Client: The target is CoA pyrophosphatase from Desulfobulbaceae: MEPVLTKEAAVAAIIARTPSPEVLFLKRRANPRDPWSGHYAFPGGRHDEDDPSLLATCLRETYEECGIYLSTDSLVKTYPARPAGNYLNRPVPVTTFLFEISIQPVITLQKAEISCHEWLDLEYLRDTDNIIRRPMSPRCPEVLFPCIPATEGFIWGFTYETLMMIIADHYSDLVVENLTAEE

The starting minibinder is: QELTYEDYLEEYEEFIKENAKNPEEIKELFMILDYTIEQAEKEGENPEDIKIYKSIVKILEEELEKNQ

A model of the two together, with the target as the first chain:
Amino acid sequence: MEPVLTKEAAVAAIIARTPSPEVLFLKRRANPRDPWSGHYAFPGGRHDEDDPSLLATCLRETYEECGIYLSTDSLVKTYPARPAGNYLNRPVPVTTFLFEISIQPVITLQKAEISCHEWLDLEYLRDTDNIIRRPMSPRCPEVLFPCIPATEGFIWGFTYETLMMIIADHYSDLVVENLTAEE
Amino acid sequence: QELTYEDYLEEYEEFIKENAKNPEEIKELFMILDYTIEQAEKEGENPEDIKIYKSIVKILEEELEKNQ
Repeated sequence: MEPVLTKEAAVAAIIARTPSPEVLFLKRRANPRDPWSGHYAFPGGRHDEDDPSLLATCLRETYEECGIYLSTDSLVKTYPARPAGNYLNRPVPVTTFLFEISIQPVITLQKAEISCHEWLDLEYLRDTDNIIRRPMSPRCPEVLFPCIPATEGFIWGFTYETLMMIIADHYSDLVVENLTAEE
Repeated sequence: QELTYEDYLEEYEEFIKENAKNPEEIKELFMILDYTIEQAEKEGENPEDIKIYKSIVKILEEELEKNQ
């Protein structure tokens, strides 16, 4: 039975290894009609009934949003769905697909939906000294969120939690470099 | 389907009514609304849309006060 009222979603965590491992984030164009916009997020979106799977959703949305054609040969792992947006009583189950690719592809943003993109160094992201705890609104100065600074804002919330899960699972002991042939 | 002003208002008012005694849940809602509006202003988005969502936040503040 499909929960038609709350469509599930899929996101692509994309790591390009060269010249050093970096993770792709998109900043969604802030749209006051969508209170979840304006955040850094992985590429992705809601399942469409024409998608034959959540992986297909992930590939389609990634191409639509940033012009990257991901091959299933680059898929490293599929993580179980985790809820996003619990505090509105309408959690969206989001499945995360981890991809590793060799080089950063050319990015062509869907500018109506995406304001910018950013590749962030995986060593920067996993270094806990770069995690800050801050309020995200002056209305609630006592409520602090862990976040990682990016050029046009912060990685926090669901995206932060998902990133930390991926790092803990696959990259907790990563040495930031392209290992040479002496390996 | 894109949500309308009325859809947002009804949904958020109901959430506030159901959770008026849960201050952390209510604070998170307002933080997300505030953050999205701040980002929309930073990006130079449509001022009329921004005005509408600021009005939504004000209405929700009033609704919270009524339910305390």

Consultant: All structures and binding outcomes here are computed predictions, not measurements.

Client: Binder Phe30 rests on target Arg139, Ala40 grazes target Ala30, and Lys42 pairs with target Glu152. Would I regret ordering Phe30Tyr/Ala40Ile/Lys42Tyr?

Consultant: Probably; predicted binding gets worse, with no reliable pose. Losing the salt bridge may matter, but the mutations can't be separated.

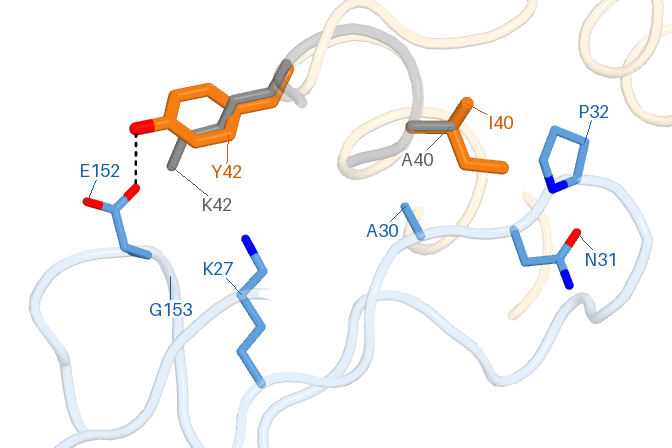
Lys42Tyr/Ala40Ile, with old side chains gray and new ones orange, near target Lys27, Ala30 and Glu152 in blue. The close-ups each come from a single predicted structure, whose polar contacts are dashed; a bond that most other predictions lack is treated as absent in the text.

Client: Binder Thr36 hydrogen-bonds to the target backbone at Pro35 and Ser37. Up, down, or flat for Thr36Arg?

Consultant: Down, in the prediction, and placement becomes uncertain. Arginine is probably too long to replace a hydroxyl so close to the backbone.

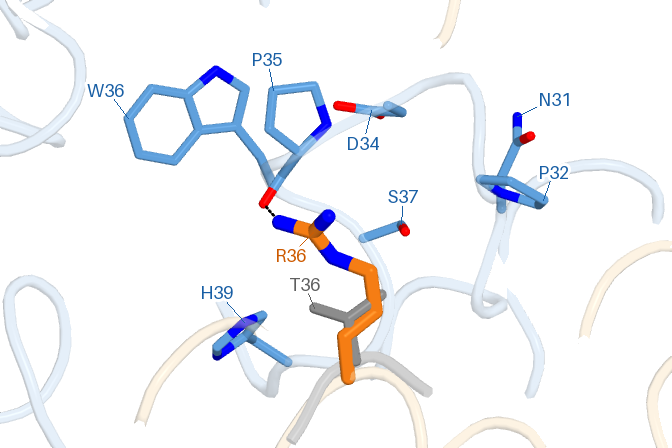
Thr36Arg near target Pro35, Trp36 and Ser37.

Client: Binder Phe15 touches target Tyr87, Leu88 and Asn89, while binder Glu25 has no lasting contact. Assess whether Phe15Tyr/Glu25Pro damages binding.

Consultant: It doesn't; predicted binding is stable. Tyrosine keeps the packing and hydrogen-bonds to target Tyr87's backbone, while proline stays off the interface. The start remains the baseline.

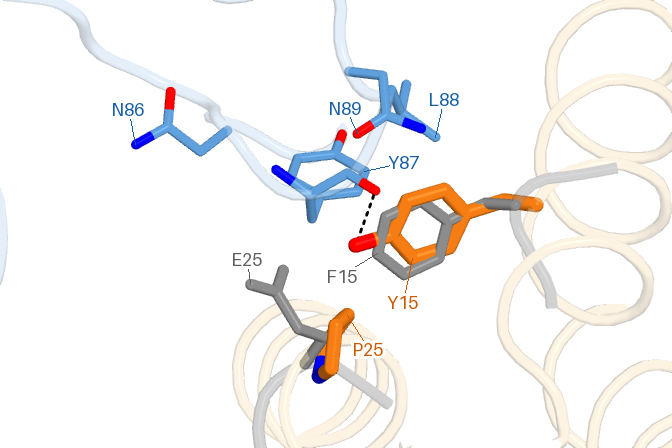
Phe15Tyr/Glu25Pro with target Tyr87, Leu88 and Asn89.

Client: Binder Tyr35 lies against target His39, Met136 and Trp156, and binder Glu43 engages target Lys27 and Ser115. Would I regret changing both along with Phe15, as Phe15Glu/Tyr35Arg/Glu43Ser?

Consultant: Probably; modelled binding gets far worse, with no credible complex. Putting charges at two aromatic packing sites while removing a salt bridge likely costs too much.

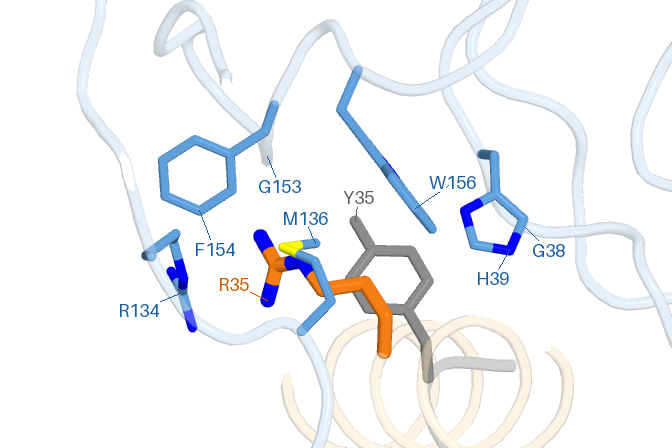
Tyr35Arg near target His39, Met136 and Trp156.

Client: Binder Asn19 brushes target Asn89, and Ile32 sits against target Pro35, Trp36 and Tyr87. Up, down, or flat for Asn19Phe/Ile32Ser?

Consultant: Predicted binding goes down, and the pose is unresolved. Serine may be too small and polar for that hydrophobic patch, though Asn19Phe could contribute.

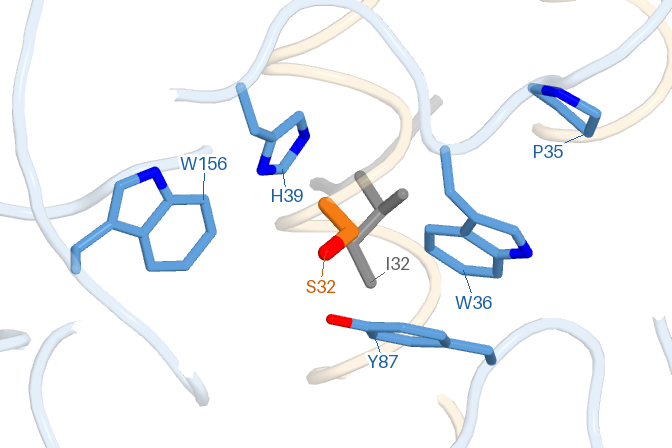
Ile32Ser near target Pro35, Trp36 and Tyr87.

Client: Asp49 and Tyr53, in the binder's third helix, both touch target Pro32. Does Asp49Tyr/Tyr53Phe damage binding?

Consultant: It doesn't; predicted binding improves, making this the baseline. Both rings touch Pro32, with Tyr49 adding target Ala30 and Phe53 adding target Asn31. Together they probably cover this loop better.

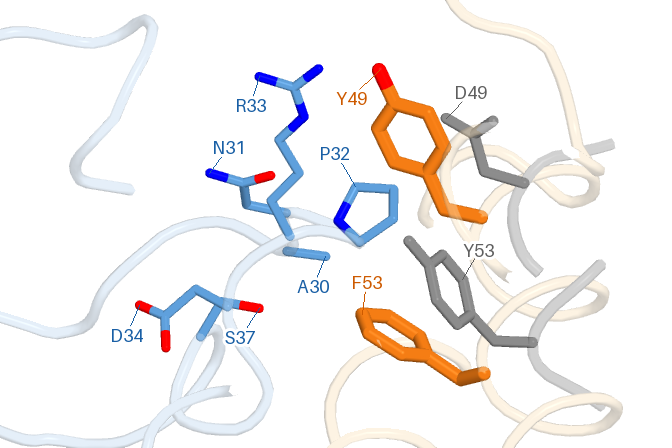
Asp49Tyr/Tyr53Phe near target Ala30, Asn31 and Pro32.

Client: Binder Gln39 leans on and hydrogen-bonds to target Lys27. Is Gln39Ser something I'd regret?

Consultant: Not really; expected binding is about unchanged. Serine keeps that bond and adds one to target Gly38's backbone, perhaps offsetting lost packing. The baseline keeps glutamine.

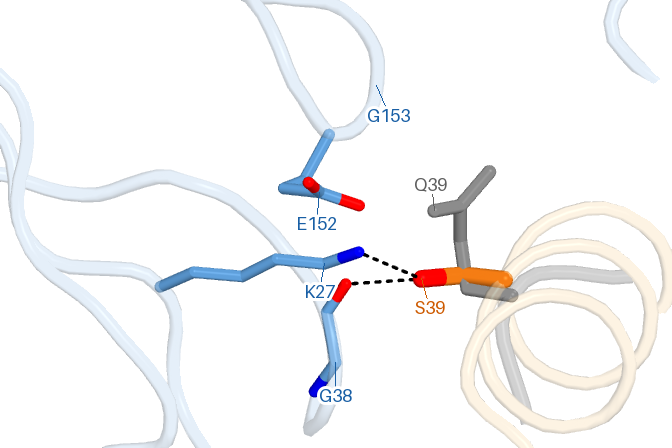
Gln39Ser near target Lys27 and Gly38.

Client: Up, down, or flat for Phe30Lys, replacing the ring against target Arg139?

Consultant: Sharply down, by prediction, with no dependable pose. Lysine removes a flat packing surface and probably repels the arginine.

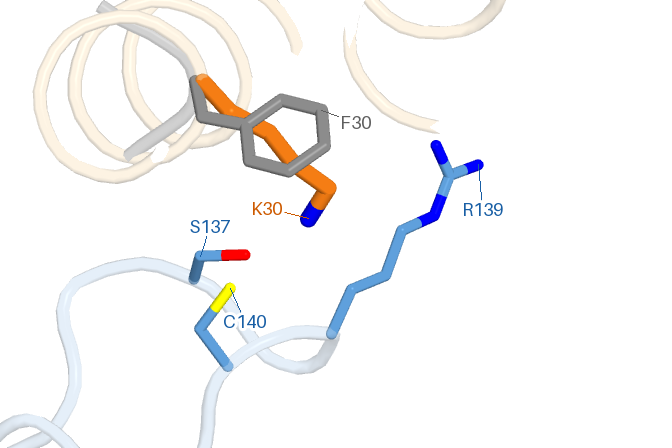
Phe30Lys near target Arg139 and Cys140.

Client: Met31, in the binder's second helix, contacts target Ser137, Cys140, Val143 and Phe145. Assess whether Met31Ser hurts.

Consultant: It doesn't; computed binding improves, and serine joins the baseline. It touches only target Phe145, while binder Phe30 gains target Cys140 and binder Glu38 loses its salt bridge to target Arg134. Crowding may be relieved, but the contacts don't clearly explain the gain.

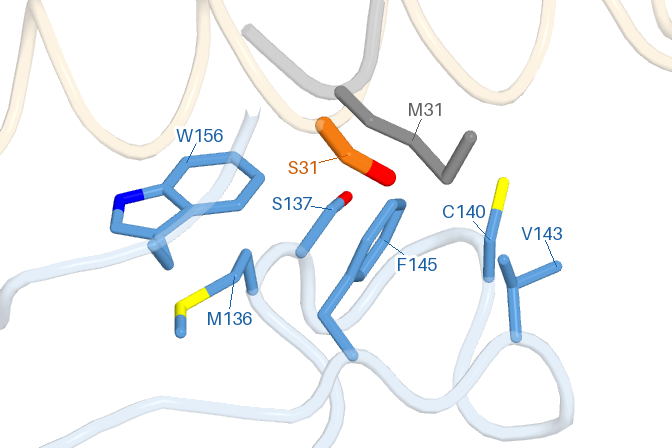
Met31Ser near target Cys140, Val143 and Phe145.

Client: Binder Asp34 hydrogen-bonds to target Ser137 and pairs with target Arg139. Would I regret Asp34Tyr?

Consultant: Probably; predicted binding is much worse, and the binder has no clear placement. A bulky, neutral ring presumably can't replace a compact carboxylate serving both partners.

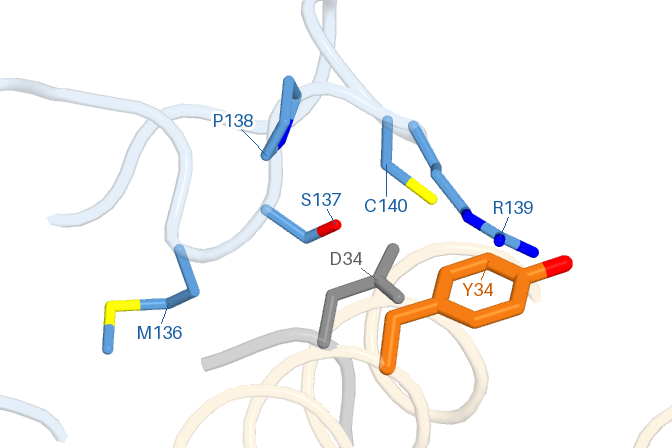
Asp34Tyr near target Ser137 and Arg139.

Client: Binder Lys27 pairs with target Glu142 and touches target Cys140 and Val143. Binder Ser31 touches target Phe145, and Glu61 pairs with target Arg139. Which way for Lys27Trp/Ser31Met/Glu61Gln?

Consultant: Far down in predicted binding, without a trustworthy pose. Removing two salt bridges while undoing the favorable serine mutation is a plausible cause.

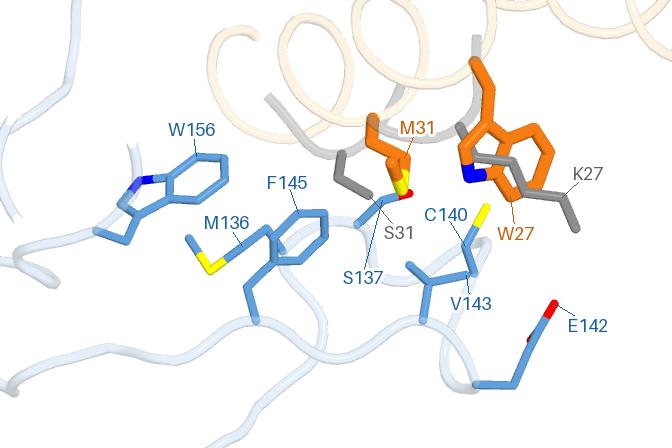
Lys27Trp/Ser31Met near target Cys140, Glu142 and Phe145.

Client: Besides packing against target His39, Met136 and Trp156, binder Tyr35 now hydrogen-bonds to target Phe154's backbone. Is Tyr35Lys damaging?

Consultant: It is; modelled binding suffers badly, and no convincing complex emerges. This single mutation suggests the site needs tyrosine's ring, its hydroxyl, or both.

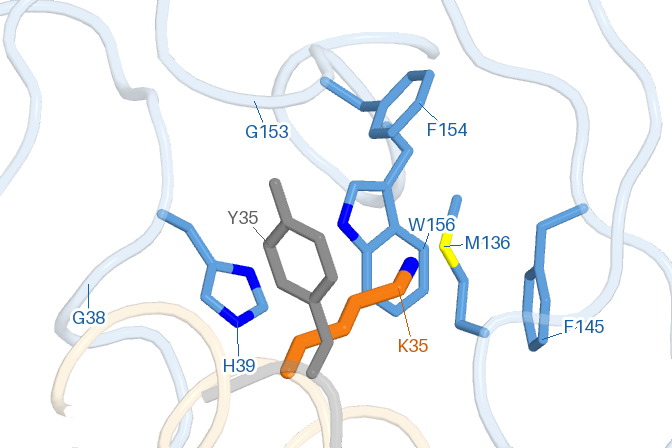
Tyr35Lys laid onto the earlier design's pose, near target His39, Met136 and Trp156.

Client: Binder Leu29 touches target Tyr87, and Ile32 touches target Pro35 and Trp36. Would I regret Leu29Ile/Ile32Val?

Consultant: Not really; predicted binding is about the same, so the baseline stands. Both new side chains meet target Tyr87, suggesting this patch tolerates modest hydrophobic swaps.

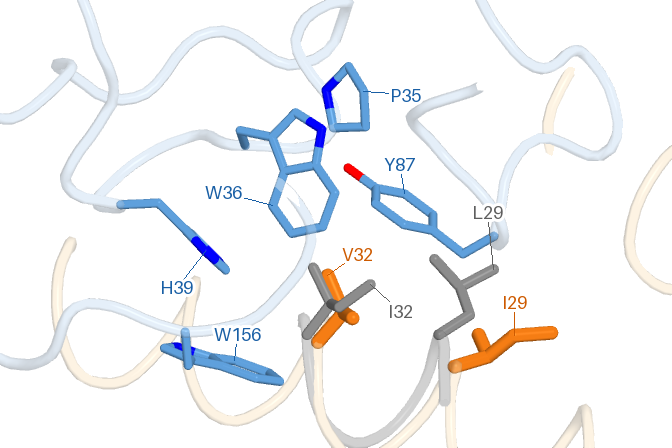
Leu29Ile/Ile32Val near target Pro35, Trp36 and Tyr87.

Client: Binder Glu43 pairs with target Lys27. Glu45, in a binder loop, pairs with target Arg29 and bonds to target Ala30's backbone. Up, down, or flat for Glu43Gln/Glu45Ala?

Consultant: Steeply down, as predicted binding goes, with no settled pose. This basic patch probably needs negative charge opposite it, though either mutation could dominate.

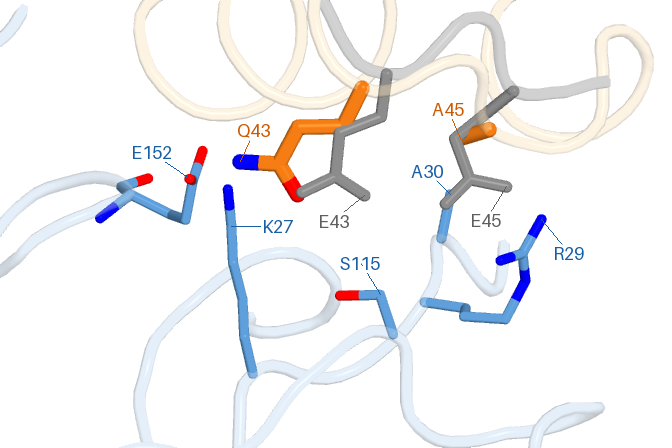
Glu43Gln/Glu45Ala laid onto the earlier design's pose, near target Lys27, Arg29 and Ala30.

Client: Binder Glu11 skims target Leu88, Leu33 touches target Pro35, and binder Glu43 has that salt bridge. Assess whether Glu11Met/Leu33Ile/Glu43Asp damages binding.

Consultant: It doesn't; predicted binding improves, and all three enter the baseline. Met11 reaches target Met1, Glu2 and Pro3, and Ile33 retains target Pro35. Asp43 preserves the bridge despite nearby target Glu152. Added packing may help, but no mutation can take sole credit.

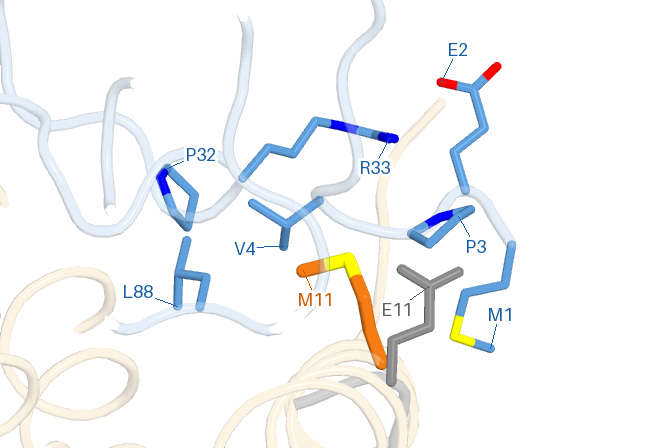
Glu11Met near target Met1, Glu2 and Pro3.

Client: Binder Asp7 hardly reaches target Met1, and binder Glu28 has no regular partner. Would I regret Asp7Glu/Glu28Ile?

Consultant: No, it improves predicted binding and becomes the baseline. Glu7 makes no persistent contact, while Ile28 lies against target Tyr87, as binder Ile32 now does. Covering that ring is the likelier explanation, though neither mutation is tested alone.

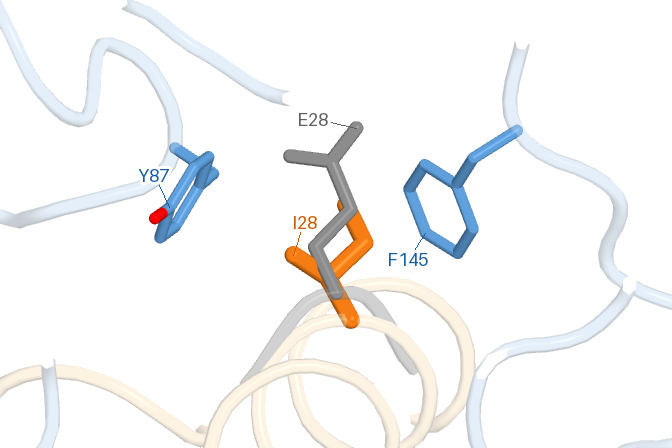
Glu28Ile near target Tyr87 and Phe145.

Client: Binder Phe30 rests on target Arg139 and Cys140. Up, down, or flat for Phe30Tyr alone?

Consultant: Down, in the prediction. Tyrosine keeps both partners, so the contacts don't explain it. Its hydroxyl may be costly to bury.

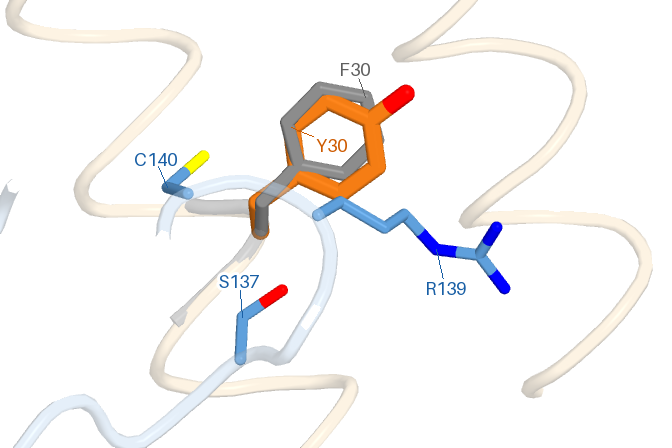
Phe30Tyr near target Ser137, Arg139 and Cys140.

Client: In this baseline, binder Glu38 forms a salt bridge with target Arg134. Does Glu38Arg do damage?

Consultant: It does; computed binding suffers. The arginine touches target Pro138 instead, and the binder's first helix loses contacts with target Trp36 and Asn89. Giving up the charge pair probably contributes.

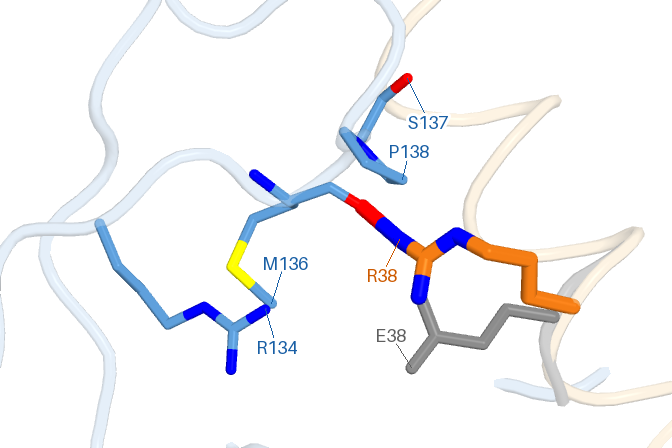
Glu38Arg near target Arg134 and Pro138.

Client: Which design comes out best?

Consultant: The one carrying Asp7Glu/Glu11Met/Glu28Ile/Met31Ser/Leu33Ile/Glu43Asp/Asp49Tyr/Tyr53Phe. Its interface is confidently modelled, and its predicted binding is far better than the start's.

Its sequence is: QELTYEEYLEMYEEFIKENAKNPEEIKILFSIIDYTIEQAEKDGENPEYIKIFKSIVKILEEELEKNQ

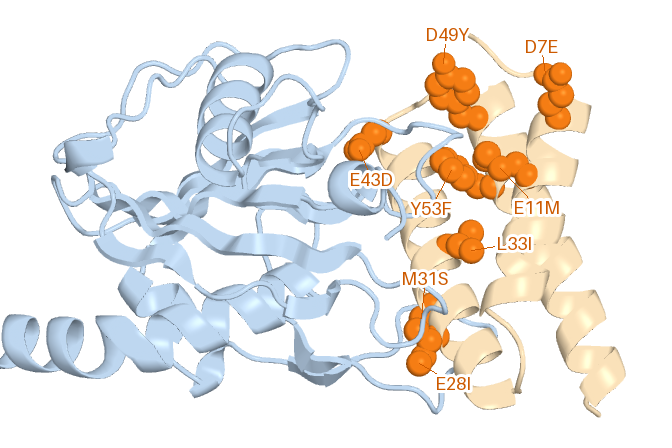
The final complex, with the target pale blue, the binder pale orange and side chains that differ from the start as orange spheres.

Client: What does this target want from a binder?

Consultant: The predictions favor an interface built on the binder's second helix. Single mutations support Phe30 against target Arg139 and Cys140, Asp34 at target Ser137 and Arg139, and Tyr35 against target His39, Met136 and Trp156. They also support a small serine at 31, compact Thr36 beside the target backbone, and Glu38 opposite target Arg134.

Combined mutations suggest, less firmly, hydrophobic residues at binder 28 and 32 near target Tyr87, aromatics at 49 and 53 over target Pro32, and acids at 43 and 45 facing target Lys27 and Arg29. They also argue for keeping the salt bridges of binder Lys27, Lys42 and Glu61.

The predictions disfavor positive charge at binder 30, 35, 36 or 38, tyrosine at 30 or 34, and neutralizing the acids that face the target's basic residues.